# Mutations in a nanobody directed at a bacterial Nudix hydrolase

A phenylalanine on a loop of the target, touched by three residues of the starting nanobody, was the landmark of the site. The target was a bacterial Nudix hydrolase domain-containing protein, and the site combined aromatic side chains, a lysine-bearing loop and a stretch of β-sheet. All structures and binding effects described here were computed, and none was measured.

Target sequence: MIPIRCKTVSGVALSTIDGETKLLVMKRVKGGFWCHVAGTVEAGETGWQTIIREFGEETGIRVCELYTAHYLEQFYESASNTVEVVPVFVVYCPPNQVVTLNDEHTEYRWCTLAEAKALVSFPGQQALYDHLWHYFVENSPSALMRVAMTP

Starting nanobody: QVQLQESGGGLVQPGGSLTLSCAASGYTYGAISMGWFRQAPGKENEGVAAIVVNNGITTYADSVKGRFTISRDNAKDTVYLRMNSLKPEDTAIYYCASIHIRGSYYDFYDYWGQGTQVTVSS

Modelled complex:
Amino acid sequence: MIPIRCKTVSGVALSTIDGETKLLVMKRVKGGFWCHVAGTVEAGETGWQTIIREFGEETGIRVCELYTAHYLEQFYESASNTVEVVPVFVVYCPPNQVVTLNDEHTEYRWCTLAEAKALVSFPGQQALYDHLWHYFVENSPSALMRVAMTP
Amino acid sequence: QVQLQESGGGLVQPGGSLTLSCAASGYTYGAISMGWFRQAPGKENEGVAAIVVNNGITTYADSVKGRFTISRDNAKDTVYLRMNSLKPEDTAIYYCASIHIRGSYYDFYDYWGQGTQVTVSS
């Protein structure tokens, strides 16, 4: 039996930057690698509450329009003998969304699909970005995936 | 466990060159990034250079750009820091670090070497 762990969520913000749809990636202070917003679910939080908090903390983005991505980042982690599962969210932002980083990241970039895939470290992130581009940029997302952000 | 062994430190004249190496051993699977930090007497620990394992993206502190080059030999789990045009202000203990996944792509822990002294003086 291989345990499944689901203690982290992640999210990808989309904005129109100078007339072109882009997604947000940030360079981590620790290790210097690029990724999108993510964080651990804290006691008493739902997954969608967690991602809203993480966006505020990491990027200063106030989440107003949130969807589940209908996608789970997942991989087998051999050191712990676990399957890691990370629920993914999509945030639609106003055009030219302003970003204010906290001390966890040194820089950010609004990327085209190709740019984001070249910057990130994991094949699963590249696959995720293809999925998001198809369903959330090239097409409109299903209303069933919209998160009702109410108590 | 991952163990990191630095080598290549020493005394060098201003304008000189050194190459540091860091050999990783033990359980090295899952390393995301390897890099170098330094601490000069009376100063805070400073990131010097880092390399992302699977795509080779590098990062340098502004103070070393153009003078230092980080590289990695994947076959040997060894990272190198080639330091050229050394200045007295580069004098520090240089530490190797390896950043590893802790259960997800977004939760990490790090391993550190014991450090190697680099002294740049006349």
């Amino acid at each position: 039996m291989i345990p499944i762990r689901c203690k982290t969520v992640s999210g990808v913000a989309l904005s129109t930057i100078d007339g072109e749809t882009k997604l947000l990636v940030m360079k981590r202070v620790k290790g210097g690698f690029w990724c999108h917003v993510a964080g651990t679910v804290e006691a008493g939080e739902t997954g969608w509450q967690t991602i809203i908090r993480e966006f505020g903390e990491e990027t200063g983005i106030r989440v107003c329009e949130l969807y589940t991505a209908h996608y789970l980042e997942q991989f087998y982690e051999s050191a712990s003998n676990t399957v890691e599962v990370v629920p993914v969210f999509v945030v639609y932002c106003p055009p030219n969304q302003v970003v204010t980083l906290n001390d966890e990241h040194t820089e950010y970039r609004w990327c085209t699909l190709a740019e984001a895939k070249a910057l990130v470290s994991f094949p699963g992130q590249q696959a995720l970005y293809d999925h998001l581009w198809h369903y959330f940029v090239e097409n409109s997302p299903s209303a069933l995936m919209r998160v009702a952000m109410t108590p | 466990q991952v163990q990191l062994q630095e080598s290549g430190g020493g005394l060098v004249q201003p304008g000189g060159s050194l190459t540091l190496s860091c050999a990783a051993s033990g359980y090295t699977y899952g390393a995301i990034s390897m890099g170098w930090f330094r601490q000069a007497p009376g100063k805070e620990n400073e990131g010097v250079a880092a390399i992302v394992v699977n795509n080779g993206i590098t990062t340098y502190a502004d103070s070393v750009k153009g003078r230092f080059t980080i590289s990695r030999d994947n076959a040997k789990d060894t990272v190198y820091l080639r330091m050229n045009s050394l200045k007295p202000e580069d004098t520090a203990i240089y530490y190797c670090a390896s950043i590893h996944i802790r259960g997800s792509y977004y939760d990490f822990y790090d391993y550190w070497g014991q450090g190697t002294q680099v002294t740049v003086s006349s």

Numbering runs sequentially along each chain, without an antibody scheme. Mutated residues belong to the nanobody, and their contact partners to the target. Each candidate was built from and compared with the template, the best design up to that point.

(1) The first candidate had methionine in place of Tyr29, which grazed the target's Ser78 from CDR1, and proline in place of Val52, which rested on Phe33 from CDR2. Against the template, predicted binding was much weaker. No reliable pose emerged, and the starting design was kept. Proline may have distorted the backbone beside Phe33, although either mutation could have been responsible.

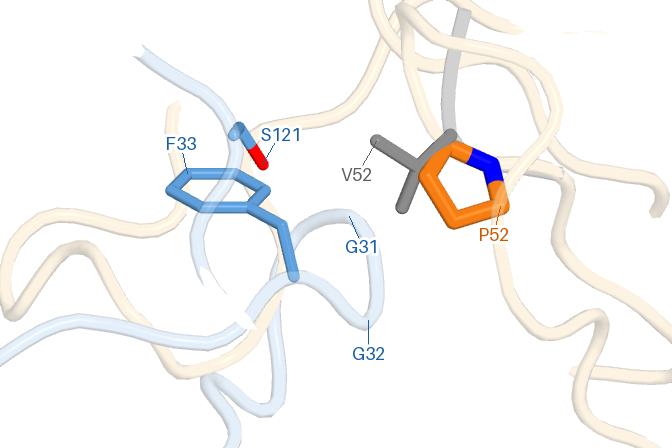
Proline in place of Val52, laid onto the template's pose near Gly31, Gly32, Phe33 and Ser121, with the old side chain gray, the new one orange and target residues blue. These views use one predicted model apiece and draw its polar contacts as dashes; a bond that most other predictions lack is treated as absent in the text.

(2) Alanine was put in place of Ser33 (CDR1), which hydrogen-bonded to the backbone of the target's Gly31, and histidine in place of Thr59 (CDR2), which hydrogen-bonded to Lys27. The computed call was far worse. The nanobody could not be placed with confidence, plausibly because both hydroxyl groups had been removed.

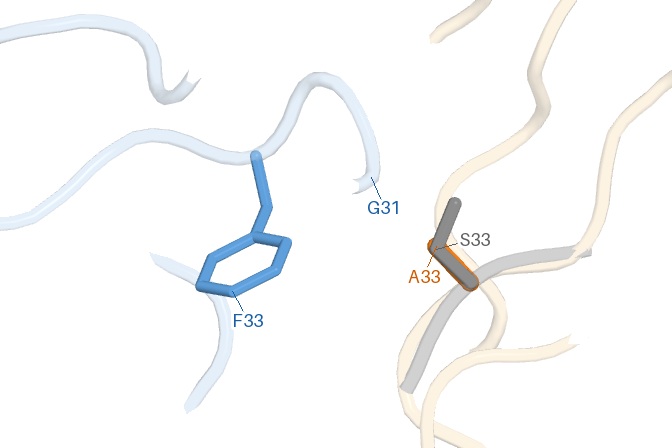
Alanine in place of Ser33, laid onto the template's pose beside Gly31 and Phe33.

(3) Tyrosine in place of Ser33, the partner of the target's Gly31, accompanied valine in place of Asp110, which formed a salt bridge from CDR3 to Lys30. Modelled with the target, this variant seemed a much weaker binder. Its position was unresolved. Valine could not pair with lysine, and a ring may have been too large to sit against Gly31.

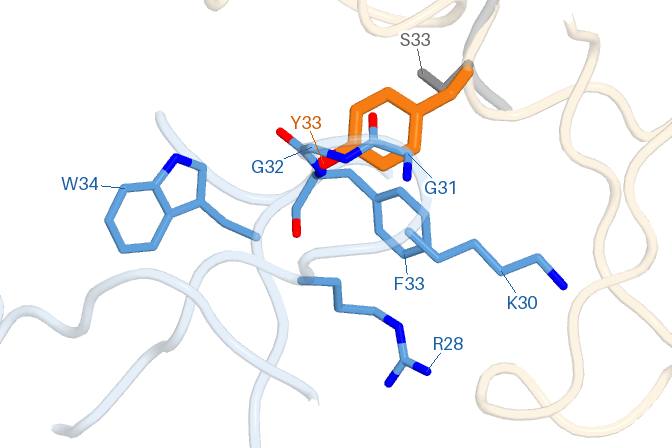
Tyrosine in place of Ser33, laid onto the template's pose near Arg28 and Lys30 through Trp34.

(4) CDR3 received phenylalanine in place of Gly103, which only brushed the target's Arg5, Phe75, Glu77 and Glu84, and proline in place of Tyr105, which lay against Phe75 and Phe122. With these adopted, the target was predicted to be held far more tightly, and the candidate became the template. Phe103 packed against Arg5, Ser80, Thr82 and Glu84, while Pro105 retained both aromatic partners. The nanobody's Ile101 now reached Glu77 and its Ser104 reached Phe75 and Glu84, although its Asn55 lost a hydrogen bond to the Val120 backbone. The new ring probably covered vacant surface, and replacing glycine while adding proline may have stiffened the loop, but the contributions could not be separated.

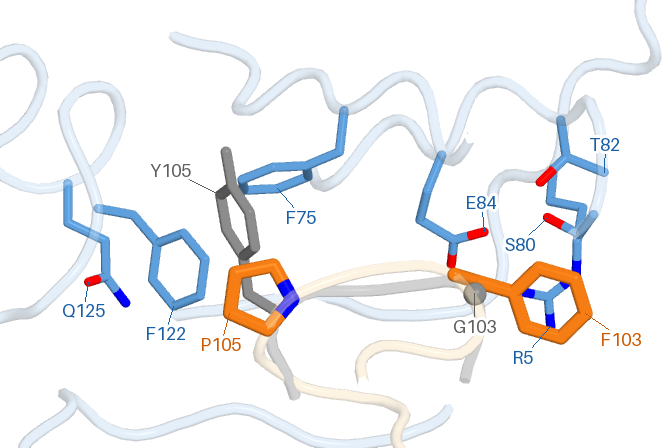
Phenylalanine in place of Gly103 and proline in place of Tyr105, with Arg5, Phe75, Ser80, Thr82, Glu84 and Phe122.

(5) Further along CDR3 came histidine in place of Phe108, which touched the target's Arg28, Lys30 and Phe33, and glutamate in place of Tyr109, which had no lasting contact. Relative to the template, computed binding was stronger, and both mutations were carried forward. His108 kept Arg28 and Phe33 but not Lys30, and Glu109 made no steady contact. The contacts did not explain the gain, though added negative charge might have suited this basic patch.

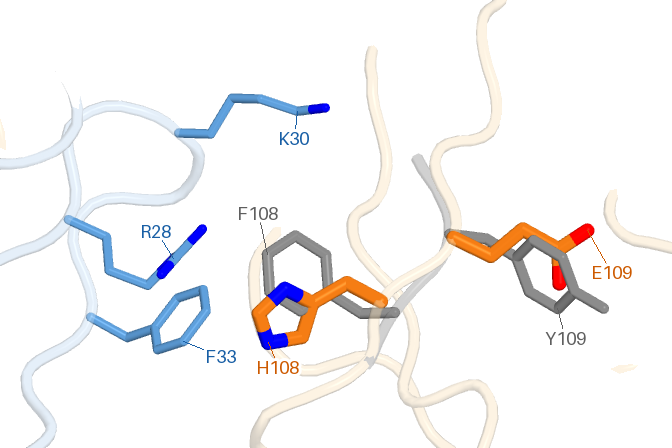
Histidine in place of Phe108 and glutamate in place of Tyr109, with Arg28, Lys30 and Phe33.

(6) Asparagine in place of Ser33, still bonded to the target's Gly31, was combined with lysine in place of Arg102, which skimmed Glu77 and Ser80 from CDR3. The predicted verdict was far worse. No dependable complex formed in the model. Since lysine preserved the charge at a marginal contact, the loss of serine's close fit seemed the likelier cause.

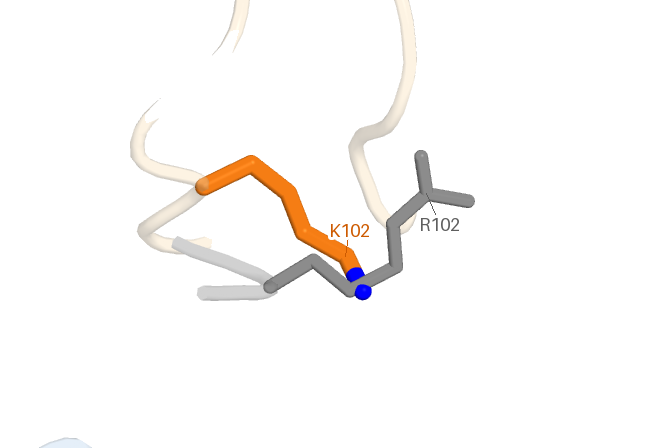
Lysine in place of Arg102, laid onto the template's pose, with no target residue close enough to draw.

(7) This candidate carried serine in place of Asn54 (CDR2), by now only lightly touching the target's Ser121 and Phe122, and valine in place of Ile99 (CDR3), which packed against Lys30. In the modelled complex it seemed no different as a binder, and the template stood. Ser54 hydrogen-bonded to both the backbone and side chain of Ser121, whereas Val99 left Lys30 and merely grazed Gly31 and Phe33. A gain and a loss may have cancelled, or both may have mattered little.

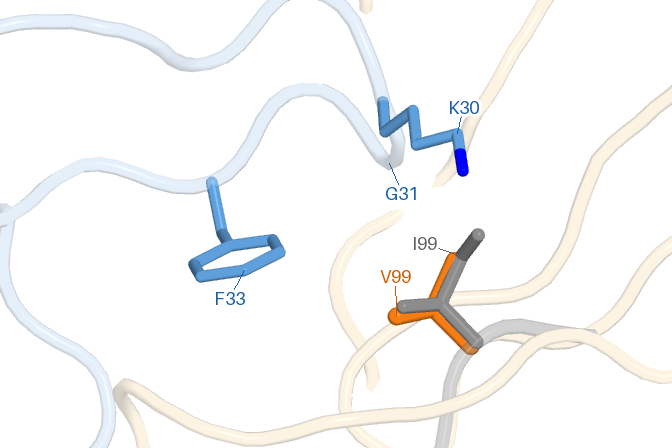
Valine in place of Ile99, with Lys30, Gly31 and Phe33.

(8) Leucine was introduced in place of Ile32 (CDR1), which touched the target's Phe33 and Phe122, with histidine in place of Ile99, the neighbour of Lys30. So mutated, the nanobody was expected to hold the target far more weakly. No convincing pose was found. Leucine's different branching may have fitted the two rings poorly, or histidine may have crowded the lysine.

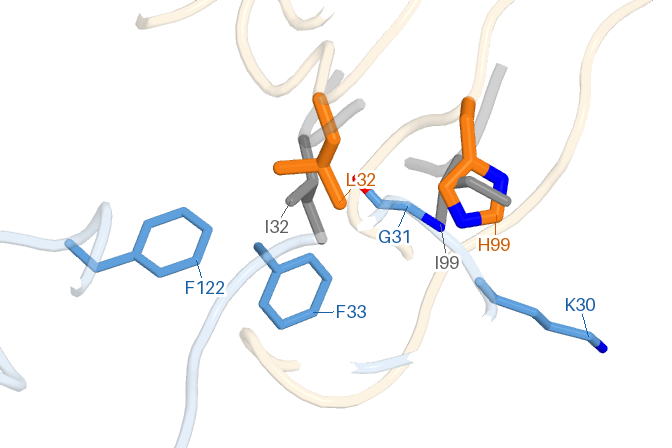
Leucine in place of Ile32 and histidine in place of Ile99, with Lys30, Gly31, Phe33 and Phe122.

(9) Proline in place of Asn55, which hydrogen-bonded from CDR2 to the backbone of the target's Leu119, was paired with serine in place of Ile99, which lay on Lys30. Compared with the template, predicted binding was much weaker. The placement became uncertain. Proline could not donate a hydrogen bond, and serine offered little nonpolar surface to the lysine's hydrocarbon chain, so either might have contributed.

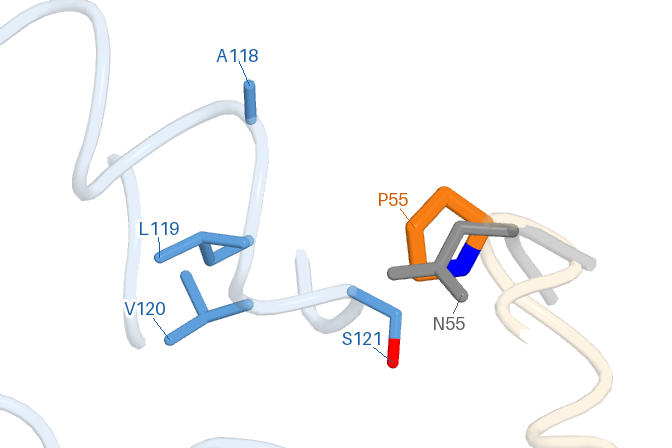
Proline in place of Asn55, laid onto the template's pose beside Ala118, Leu119, Val120 and Ser121.

(10) Glutamine was tried in place of Asn55, the partner of the target's Leu119, with tyrosine in place of Arg102, at the fringe of Glu77 and Ser80. The computation judged the pair far worse. It gave no trustworthy pose. The longer amide may have overshot the Leu119 backbone, though arginine's charge was also lost.

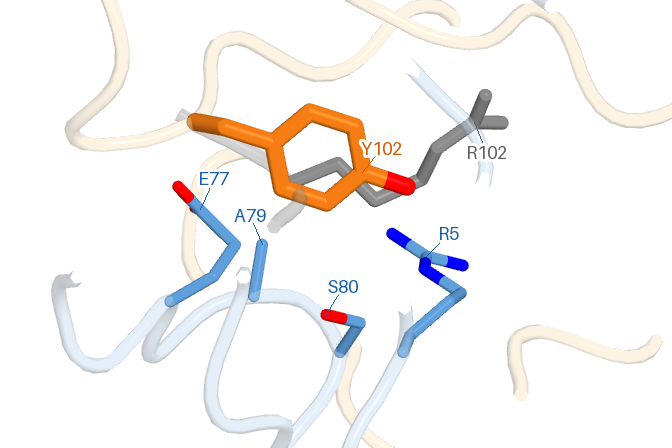
Tyrosine in place of Arg102, with Arg5, Glu77, Ala79 and Ser80.

(11) Within CDR3, glutamine stood in place of Arg102, loosely touching the target's Glu77 and Ser80, and leucine in place of Asp107, which formed a salt bridge with Arg5. The modelled variant appeared a much weaker binder. It had no well-defined position, and loss of the ion pair was a plausible reason. However, all three Arg102 replacements had fared badly, so that residue may have mattered more than its contacts suggested.

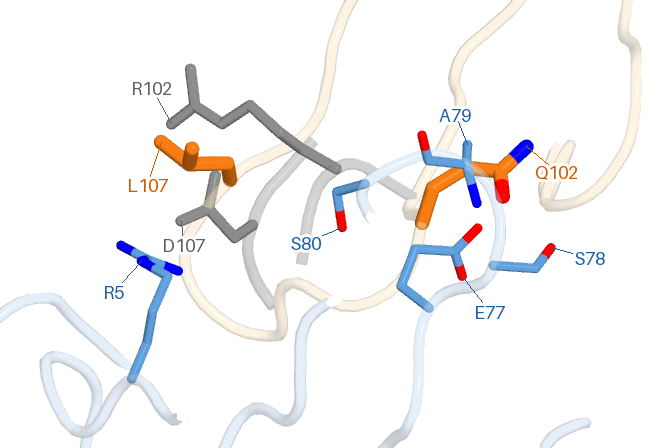
Glutamine in place of Arg102 and leucine in place of Asp107, laid onto the template's pose near Arg5 and Glu77 through Ser80.

(12) Valine in place of Phe103, which covered the target's Arg5, Ser80, Thr82 and Glu84, came with lysine in place of Asp110, the salt-bridge partner of Lys30. Were these adopted, the predicted hold would be far weaker. The binding arrangement could not be established. Valine probably covered less surface than the ring, and the new lysine would be expected to repel Lys30.

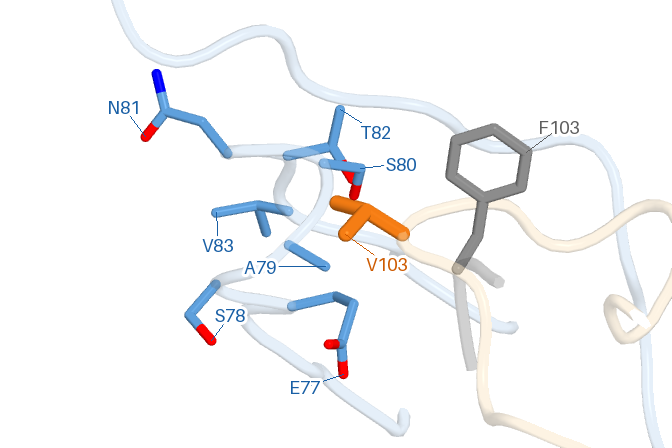
Valine in place of Phe103, laid onto the template's pose beside Glu77 through Val83.

(13) Histidine in place of Tyr29, which grazed the target's Ser78, was joined by arginine in place of Tyr106. This CDR3 tyrosine packed against Thr8, Ser10, His36, Ala38, Glu73, Phe75 and Val86, and hydrogen-bonded to His36, Glu73 and Gln125. Against the template, computed binding was much weaker. His29 made no steady contact, Arg106 only brushed Lys30, and the pose shifted. The nanobody's Thr58, Thr59 and Arg102 found polar partners in Lys27, Gly32 and Glu73, respectively, but its Ile101 left Phe122 and its Phe103 left Arg5 and Ser80. The tyrosine's pocket apparently required a ring with a polar tip.

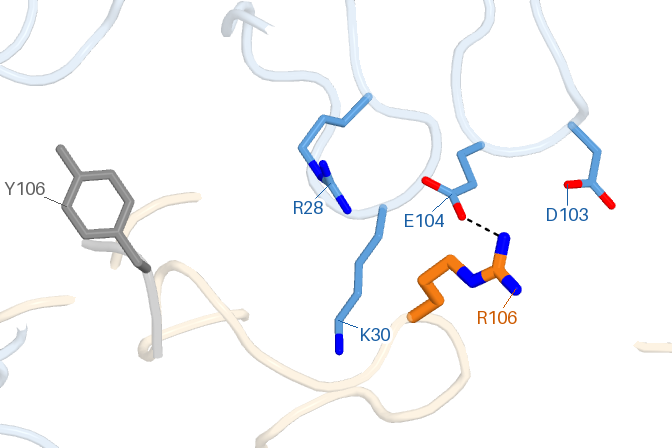
Arginine in place of Tyr106, with the old binder laid onto the new pose near the target's Arg28, Lys30, Asp103 and Glu104.

(14) Tryptophan in place of Tyr29, beside the target's Ser78, was combined with serine in place of Tyr106, the occupant of the His36 and Glu73 pocket. The predicted call was far worse. Trp29 gained a hydrogen bond to Ser78, but Ser106 had no lasting contact, and the nanobody's Ile101 and Phe103 lost some packing. Serine's hydroxyl presumably could not reach where tyrosine's had.

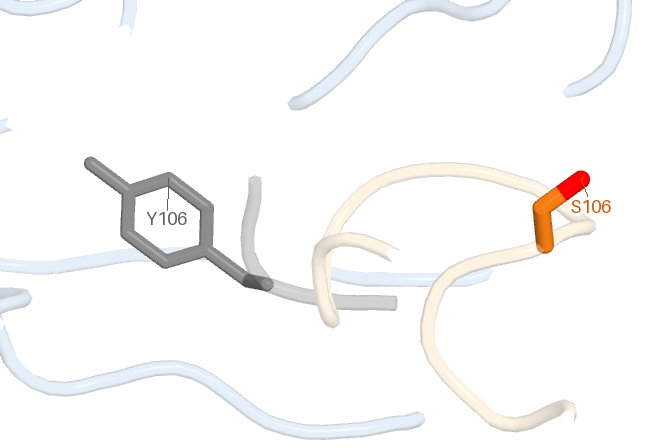
Serine in place of Tyr106, with the old binder laid onto the new pose and no target residue close enough to draw.

(15) Phenylalanine was placed instead of Pro105, which rested on the target's Phe75 and Phe122, and aspartate in place of Tyr106, with its bonds to His36, Glu73 and Gln125. In the model, this variant seemed a weaker binder. The pose shifted, with the same three polar gains as in candidate 13. Phe105 packed against Thr8, Ala38 and Gly39, and the Asp106 backbone bonded to Lys30, while contacts with Leu119, Phe122 and Arg5 were lost. By taking over some of the tyrosine's partners, Phe105 may have limited the damage.

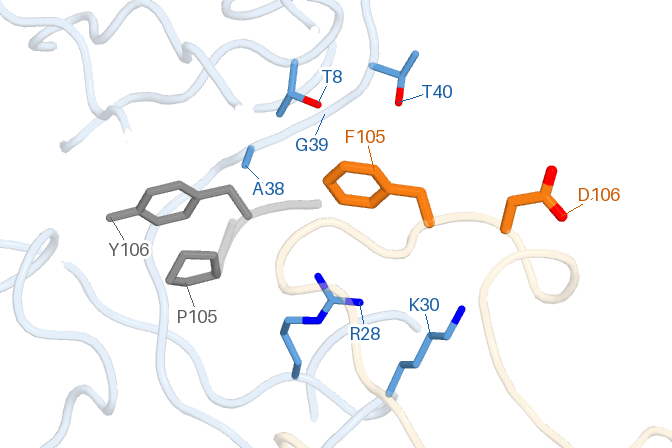
Phenylalanine in place of Pro105 and aspartate in place of Tyr106, with the old binder laid onto the new pose near Thr8, Lys30, Ala38 and Gly39.

(16) Phenylalanine in place of Ser33, bonded to the target's Gly31, accompanied glutamine in place of His108, which packed against Arg28 and Phe33. With these mutations, the target was expected to be held far more weakly. No pose was credible. Position 33 had probably become both too bulky and unable to hydrogen-bond, though position 108 had also lost its ring.

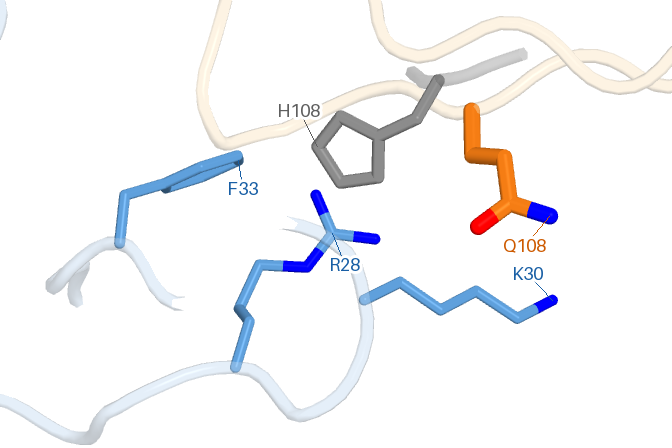
Glutamine in place of His108, with Arg28, Lys30 and Phe33.

(17) Tryptophan in place of Ser33, against the target's Gly31, was paired with asparagine in place of Tyr106, in the pocket by His36 and Glu73. Relative to the template, predicted binding was much weaker. The model settled on no reliable arrangement, plausibly because one site was overfilled and the other underfilled.

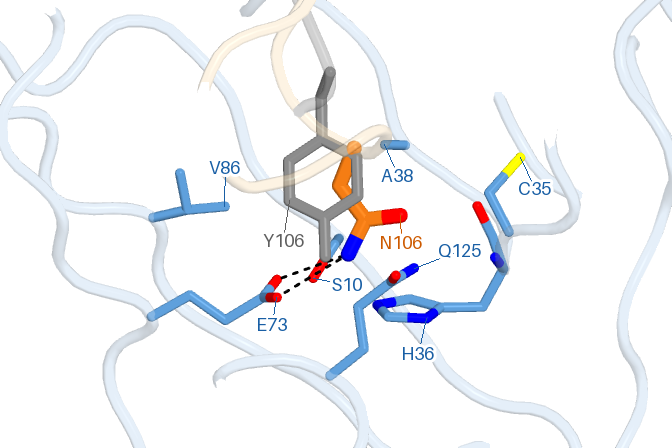
Asparagine in place of Tyr106, with Ser10, His36, Ala38, Glu73, Val86 and Gln125.

The best design overall was candidate 5, carrying Phe103, Pro105, His108 and Glu109. It was predicted to bind far better than the starting nanobody, with moderate confidence in the modelled interface.

Final nanobody: QVQLQESGGGLVQPGGSLTLSCAASGYTYGAISMGWFRQAPGKENEGVAAIVVNNGITTYADSVKGRFTISRDNAKDTVYLRMNSLKPEDTAIYYCASIHIRFSPYDHEDYWGQGTQVTVSS

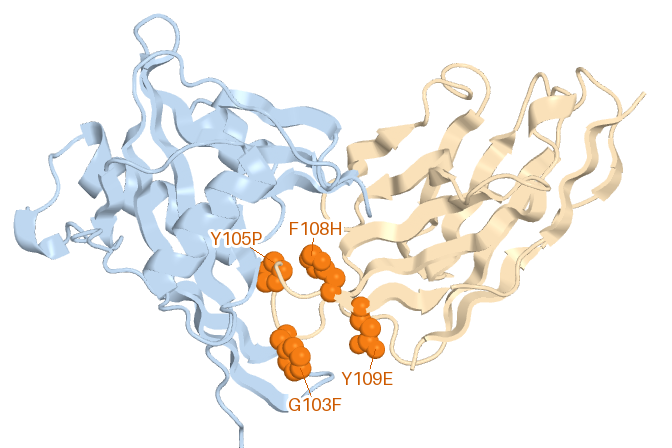
The final complex, with the target pale blue, the nanobody pale orange and the side chains that differ from the start as orange spheres.

Because mutations always came in pairs, the preferences at single positions remained inferences. The predictions favored an interface carried largely by CDR3: tyrosine at 106 in the pocket by the target's His36 and Glu73, an aromatic ring at 103 over Arg5 and Thr82, and proline at 105 against Phe75 and Phe122. They also favored histidine at 108 together with glutamate at 109, and aspartates at 107 and 110 facing the target's Arg5 and Lys30.

Elsewhere, the models preferred a small hydroxyl side chain at 33 against the target's Gly31, since all five candidates replacing that serine fared badly. They supported keeping branched nonpolar residues at 32, 52 and 99, asparagine at 55, threonine at 59 and arginine at 102. Serine at 54 with valine at 99 was tolerated. The changes that the predictions chiefly argued against were enlarging Ser33 or removing its hydroxyl, replacing Tyr106, neutralizing or reversing the two aspartates, and introducing proline at 52 or 55.